# Reading an antibody interface on a MoaD/ThiS family protein

The target is a MoaD/ThiS family protein from Streptosporangiales, possibly a single domain of it. Its binding site combines strands with loops and mixes exposed arginines, acidic residues and leucines.

Target sequence: MTTFRVSGALLRFTDFQPRLRVADGTVQSAIDELVGRYPGMAEVLYDRNGRLRRTHRFALNGELLTGRFLHLEVGSDDQIDILLAVSGG

Starting antibody Fv: VH: EVQLVESGGGLVKPGGSLRLSCAASGFTFSDYSMSWVRQTPEKRLEWVATISFKGNRRYFPDSVQGRFTISRDNAKNSLYLQMNSLRAEDTAVYYCARIEKNEFIPAMDSWGQGTTVTVSS VL: DIVMTQTPLSLSVTPGQPASISCKSSQSLEDYTDKNYLNWYLQKPGQSPQLLIYLASNRFSGVPDRFSGSGSGTDFTLKISRVEAEDVGVYYCLQLYDYPYTFGGGTKVEIK

The predicted pose of the binder on its target:
């Protein structure tokens, strides 16, 4: 099982559960399972065309995911965080 | 000053093994993901491996997958590349490189001077 | 794998004249945040590569403003507005969009 971690304003969409176990697979399949379990997340993460919104980013084990990342494999030692996108550094 | 110093290169026969080391100083090593990149005698640059800053994710191209292992010891500020089943095409200068932790600068921003690996009969 | 094609293979430039190097990728390097994961490096004779440009167009700290990057998607350009003797070396583009990370074949810049 892969761990999905949500925080802040996103907690209201997961019944205030900050850590969620999802099946191992890819980053995409983990997001699909999260959205399937908590449908309110779909409108937060995706636009009406089914594309990821720029409002949120994803991190894998504390490292920001960039480029082509949805196909990356995830396993039982992995944690995915959903982060609010901010500029600056 | 950021410094990366590779060592462990040498001459080895095909099928042999070598272990490369990279000593890091001048920055908080445990905050940075690290890569190995090699430069062939033809001067082509090839990415070889990346290890996450926590050490729990490792990435390799198909050309070295299963033969090379990347590791780090954050207490010793050291990065390692274990190379097994070496082939002639692995002959190259091997660089370690730091991946910038600033999410807005996705780049290998500091490189060592390299260590030479020669695989020859 | 994303193939990175650099042209020309070499340039011979009169000092003070501009230079332009092309890098083309076999796939778009633009992610959903509209960033292009293309970096430029210079390897001076006898040295390791050094970062010049990240995310297609941003100069890395300490890089002179005569270097500029542009492009998006699959087509990228590095320009040197006035080539100086210290700019001699081999220039490489690198994509960090998808594994395996891949470099262009290099462009050798010389002074004539």
């Amino acid at each position: 099982m892969t761990t999905f971690r949500v925080s802040g304003a996103l907690l209201r969409f997961t019944d205030f559960q900050p850590r969620l176990r999802v099946a191992d697979g890819t980053v995409q399949s983990a997001i699909d399972e999260l959205v399937g379990r908590y449908p309110g997340m779909a409108e937060v993460l995706y636009d009406r065309n089914g594309r990821l919104r720029r409002t949120h980013r994803f991190a894998l084990n504390g490292e920001l995911l960039t480029g082509r990342f949805l196909h990356l494999e995830v396993g039982s030692d992995d944690q995915i965080d959903i982060l609010l996108a901010v500029s600056g550094g | 000053e950021v410094q990366l110093v590779e060592s462990g290169g040498g001459l080895v026969k095909p099928g042999g093994s070598l272990r490369l080391s990279c000593a890091a100083s001048g920055f908080t090593f445990s905050d940075y993901s690290m890569s190995w990149v090699r430069q062939t005698p033809e001067k082509r640059l090839e990415w070889v491996a990346t290890i996450s800053f926590k050490g729990n994710r490792r990435y390799f191209p198909d050309s070295v997958q299963g033969r090379f292992t990347i590791s780090r010891d954050n207490a010793k500020n050291s990065l390692y590349l274990q190379m097994n089943s070496l082939r002639a095409e692995d002959t190259a200068v091997y660089y370690c490189a730091r991946i910038e932790k600033n999410e807005f600068i996705p780049a290998m921003d500091s490189w060592g001077q390299g260590t030479t690996v020669t695989v020859s009969s | 794998d994303i193939v990175m094609t650099q042209t020309p293979l070499s340039l011979s430039v009169t000092p003070g004249q501009p230079a332009s190097i092309s890098c083309k990728s076999s796939q778009s390097l633009e992610d959903y945040t509209d960033k292009n994961y293309l970096n430029w490096y210079l390897q001076k004779p006898g040295q390791s590569p050094q970062l010049l440009i990240y995310l297609a167009s941003n100069r890395f700290s300490g890089v002179p403003d005569r270097f500029s990057g542009s492009g998006s998607g699959t087509d990228f350009t590095l320009k040197i507005s006035r080539v100086e003797a210290e700019d001699v070396g081999v220039y490489y583009c690198l994509q960090l969009y998808d594994y395996p990370y891949t470099f262009g074949g290099g462009t050798k810049v010389e002074i004539k």

The structures and binding outcomes here are all computed, not measured. Binder residues are marked HC (heavy chain) or LC (light chain) and numbered sequentially along each chain. Each round edits the incumbent, the best design so far.

## The light chain loops and their partners

Does HC S33->Y + LC Y32->V + LC Y97->F undermine what the starting design does well? Yes, predicted binding falls sharply, and no reliable pose emerges. In the incumbent, HC S33 hydrogen-bonds to target E63, and LC Y97 lies against target G67 and R68. LC Y32, in CDR-L1, nestles among target L52, R53, R54 and F69 and hydrogen-bonds to the H56 backbone. Valine offers neither that reach nor that bond, though any of the edits could be responsible.

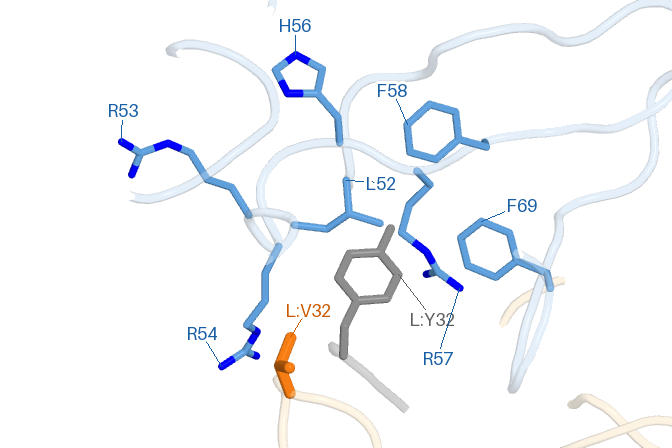
LC Y32->V is overlaid on the earlier pose near target L52, R54, H56 and F69, with the old side chain gray, the new one orange and the target blue. These views use one predicted model apiece and draw its polar contacts as dashes; a bond that most other predictions lack is treated as absent in the text.

True or false: HC Y59->F + LC D31->S + LC Y37->H changes binding very little. False; predicted binding deteriorates badly, leaving no trustworthy pose. HC Y59 has no lasting contact to lose, but LC D31 hydrogen-bonds to the target's G67 backbone and LC Y37 rests on target T66 and G67. Smaller side chains may cover this loop poorly.

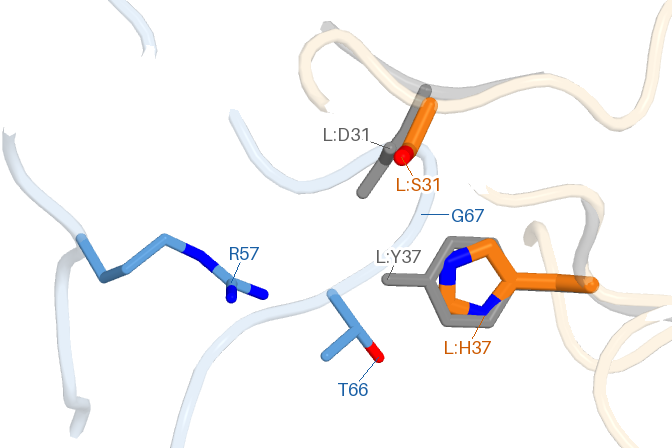
LC Y37->H and LC D31->S are overlaid on the earlier pose beside target R57, T66 and G67.

How does LC Y32->E + LC Y97->D change affinity? The prediction is a steep drop, with no dependable pose. Acids might seem natural partners for target R53, R54 and R68. But arginine also offers a flat surface for rings to lie against, and these edits probably surrender that packing.

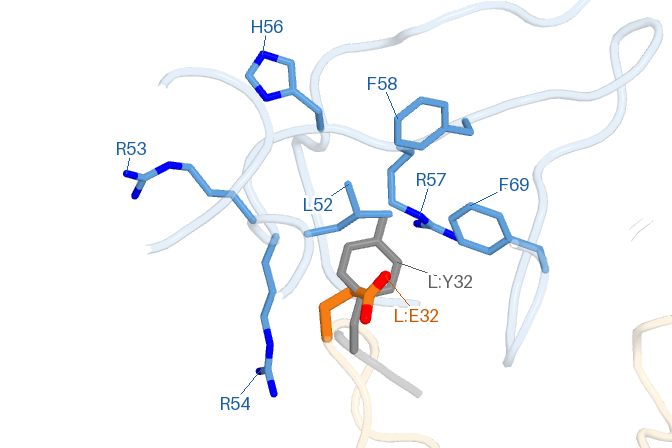
LC Y32->E is shown with target L52, R53, R54, H56 and F69.

Say we engineer LC T33->I alone. Gain, loss, or no real change? A large predicted loss, and the binder cannot be placed with confidence. LC T33 sits against target R57. Isoleucine is bulkier and lacks the hydroxyl, so it may crowd the arginine or suit its polar surroundings poorly.

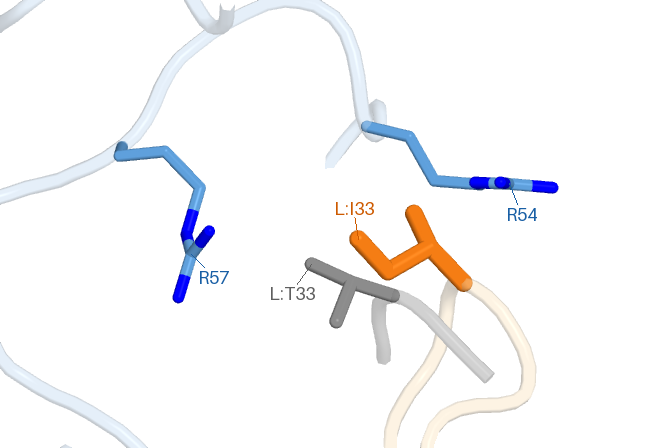
LC T33->I is overlaid on the earlier pose next to target R54 and R57.

## Around the target's N61 to L64 loop

Does HC S33->A + HC F53->K undermine the incumbent? No, it is predicted to build on it, and both edits are kept. Alanine gives up the hydrogen bond to target E63. In CDR-H2, HC K53 packs on target G62 and E63 as the phenylalanine did, while adding hydrogen bonds to both. Lysine plausibly suits this polar, acidic spot, although neither edit is tested alone. Elsewhere, HC E103 gains a salt bridge to target R57, while contacts with target H71, L72 and G88 fall away.

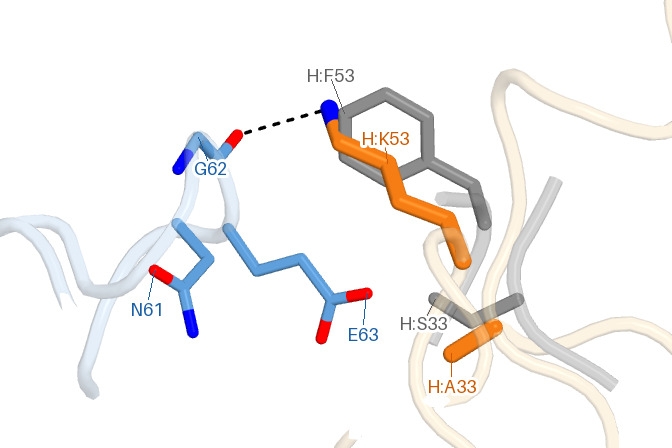
HC F53->K and HC S33->A are shown beside target N61, G62 and E63.

True or false: HC N102->T changes binding very little. False; predicted binding improves, and the threonine joins the incumbent. Old and new side chains alike only graze target L64, so the contacts do not explain the gain. A β-branched residue might steady CDR-H3.

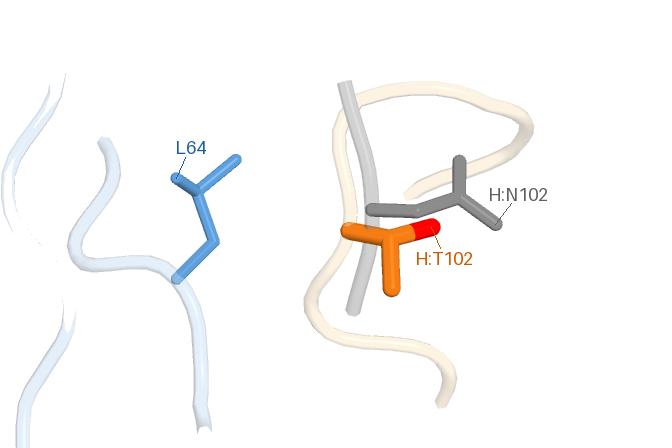
HC N102->T is shown near target L64.

How does HC K54->L change affinity? It probably leaves it unchanged, so the incumbent stands. Lysine and leucine each just brush target N61, and the charge appears to matter little at this edge.

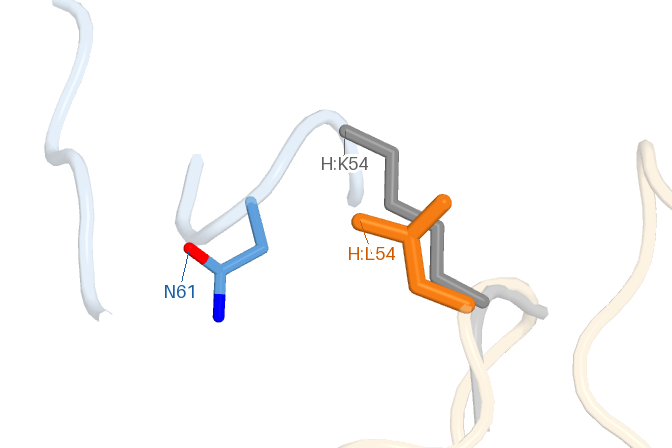
HC K54->L is shown near target N61.

## The heavy chain loops and their light chain neighbors

Say we engineer HC R57->H + HC T102->I + LC Y32->A. Gain, loss, or no real change? A heavy predicted loss, without a credible pose. HC R57 packs on target L60, hydrogen-bonds to the E73 backbone and forms a salt bridge with D78, a span histidine is unlikely to cover. Alanine strips away the LC Y32 ring, while HC T102 has only slight contact at stake. The blame cannot be apportioned.

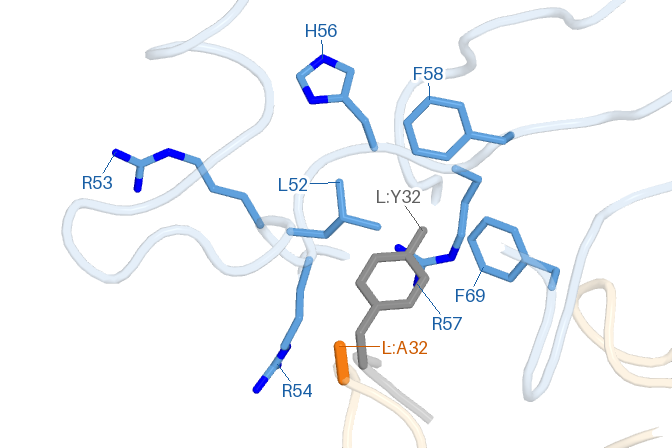
LC Y32->A is overlaid on the earlier pose among target L52, R53, R54, H56 and F69.

Does HC I105->M undermine the incumbent? No, it keeps pace in the predictions, and is not adopted. Neither side chain holds a contact with the target, so this hydrophobic swap in CDR-H3 seems to go unnoticed.

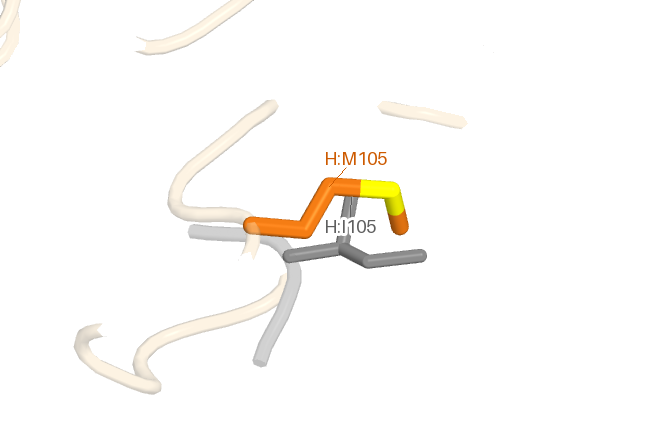
HC I105->M is shown with no target residue close enough to draw.

True or false: HC K54->L + HC P106->V + LC F60->Y changes binding very little. False; predicted binding improves greatly, and all three edits carry forward. The new side chains themselves do little: HC L54 skims target N61 and E63, HC V106 just reaches target T66, and LC Y60 stays clear, like the phenylalanine before it.

What shifts is CDR-H3. HC K101 now packs on target L64 and T66, while HC E103 leaves target L64. Removing the proline may let the loop settle differently. Since HC K54->L alone was neutral, the gain probably needs at least one of the other edits.

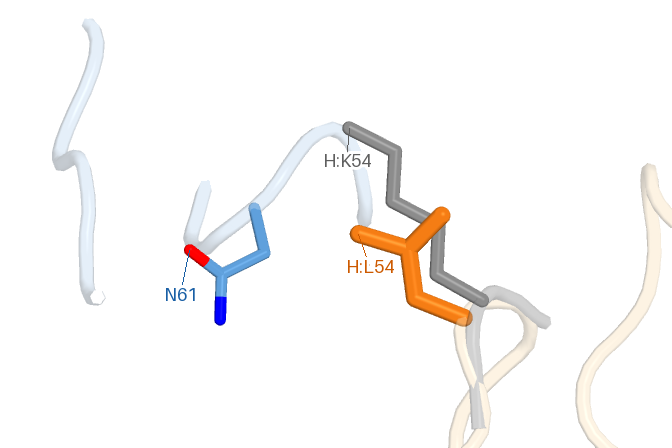
HC K54->L is shown beside target N61.

How does HC R57->W + LC Y32->F change affinity? It is predicted to lower it sharply. HC W57 packs on target N61 and D78 and hydrogen-bonds to the latter, but loses the salt bridge and the contacts with target L60 and E73. LC F32 keeps target L52 and F69, yet loses R53, R54 and the bond to the H56 backbone. The tyrosine's hydroxyl may therefore help seat its ring, though the tryptophan could also account for the drop.

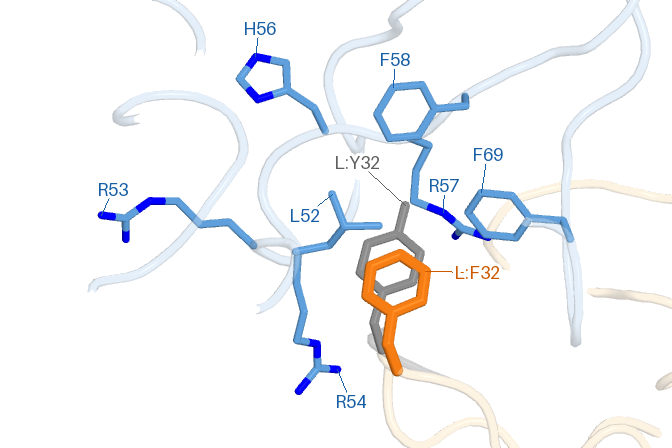
LC Y32->F is shown with target L52, R53, R54, H56 and F69.

Say we engineer HC S52->H. Gain, loss, or no real change? No real change is predicted, and the serine stays. Where serine hardly reaches target E63, histidine packs against target L60 and E63. Meanwhile HC R57 loses its hold on target L60 and E73, so the new contacts may merely replace old ones.

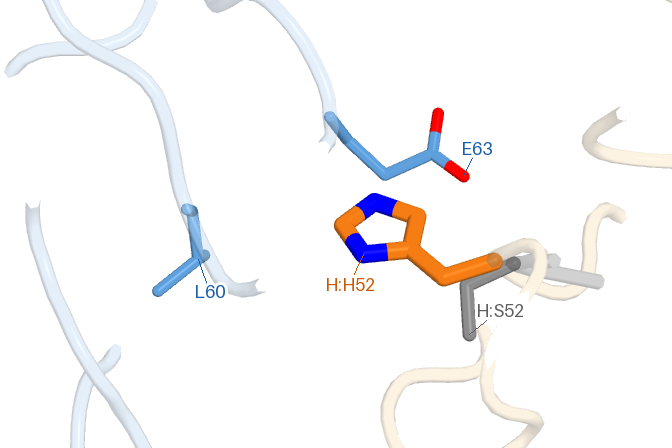
HC S52->H is shown beside target L60 and E63.

## Across the target's charged surface

Does HC L54->E + HC E103->V undermine the incumbent? Yes, severely, according to the prediction. HC E54 makes no stable contact and puts an acid where leucine brushed target E63. HC V103 packs on target R57, L83 and V86 but cannot keep the salt bridge to that arginine. LC D31 pairs with target R57 instead and loses its bond to the G67 backbone, while HC K101 loses its packing on target L64 and T66. One missing charge may rearrange its neighbors, though neither edit is isolated.

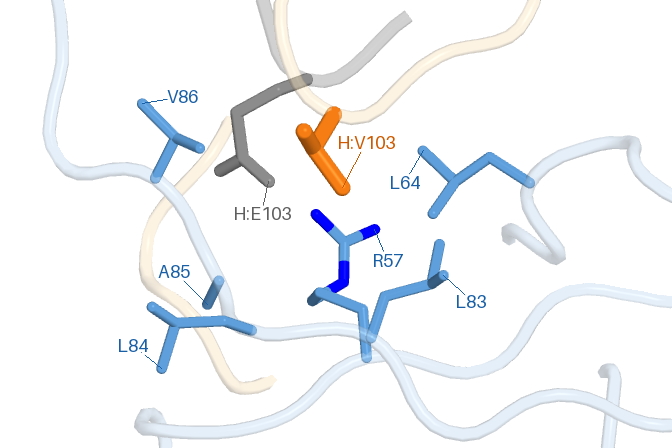
HC E103->V is shown with target R57, L64, L83 and V86.

True or false: HC R57->N + HC Y59->W changes binding very little. True, by prediction, so the incumbent remains. HC N57 trades the arginine's contacts for hydrogen bonds to target N61 and D78. HC W59, like the tyrosine, only grazes target L72, and LC D98 regains its hydrogen bond to target H71. The salt bridge to target D78 thus looks replaceable, at least in this pairing.

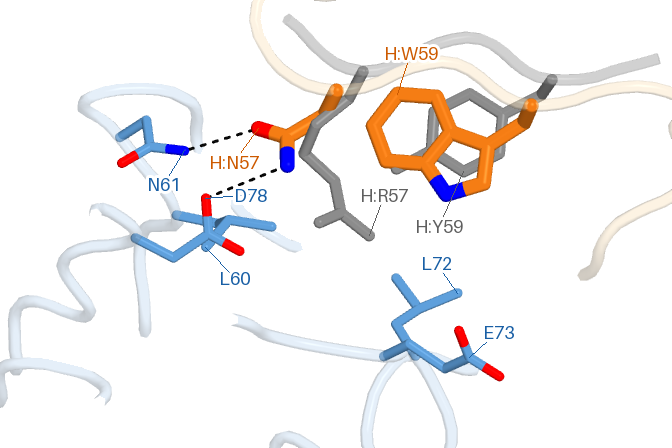
HC R57->N and HC Y59->W are shown with target L60, N61, L72, E73 and D78.

How does LC Y32->S change affinity? It probably lowers it, and the tyrosine is retained. Serine only skims target R51 and R54, losing the packing on L52, R53 and F69 and the bond to the H56 backbone. LC D31 also lets go of target G67. This lone edit suggests that a hydroxyl is not enough without the ring that carries it into place.

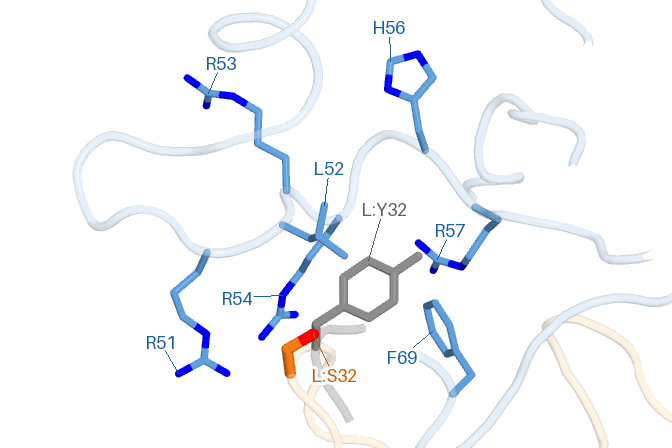
LC Y32->S is shown with target R51, L52, R53, R54, H56 and F69.

## What the target wants

The best design carries HC S33->A + HC F53->K + HC K54->L + HC N102->T + HC P106->V + LC F60->Y. It has a confidently modelled interface and is predicted to bind far better than the start.

Its sequence: VH: EVQLVESGGGLVKPGGSLRLSCAASGFTFSDYAMSWVRQTPEKRLEWVATISKLGNRRYFPDSVQGRFTISRDNAKNSLYLQMNSLRAEDTAVYYCARIEKTEFIVAMDSWGQGTTVTVSS VL: DIVMTQTPLSLSVTPGQPASISCKSSQSLEDYTDKNYLNWYLQKPGQSPQLLIYLASNRYSGVPDRFSGSGSGTDFTLKISRVEAEDVGVYYCLQLYDYPYTFGGGTKVEIK

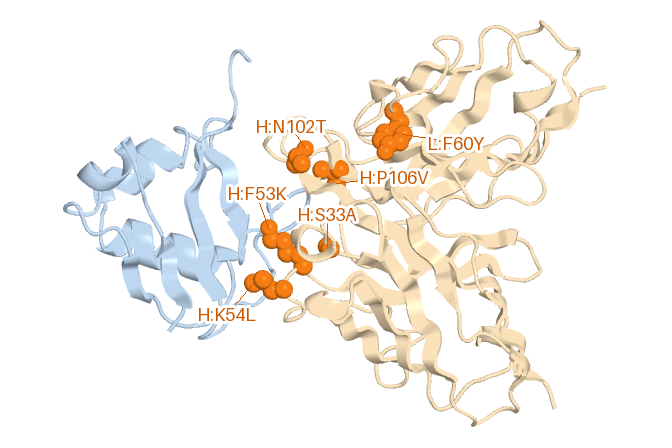
The whole final complex is shown with the target pale blue, the binder pale orange and the side chains that differ from the start as orange spheres.

On the light chain, the predictions favor tyrosine at LC 32, reaching among target L52, R54, H56 and F69, and the small, polar LC T33 against target R57. LC D31, LC Y37 and LC Y97 cover the target's T66 to R68 loop, though their individual worth is untested. LC D34 and LC D98 supply acids for target R54 and R68.

On the heavy chain, they favor HC K53 with HC A33 at target G62 and E63, and arginine or perhaps asparagine at HC 57, bonding to target D78. In CDR-H3, the favored loop has HC T102 and HC V106, lays HC K101 on target L64 and T66, pairs HC E103 with target R57 and rests HC F104 on target V86.

The predictions argue against replacing LC Y32, putting a bulkier hydrophobic residue at LC 33, or removing the HC E103 charge while adding an acid at HC 54. They also give little reason to trade the light chain's packing tyrosines for acids simply because arginines lie nearby.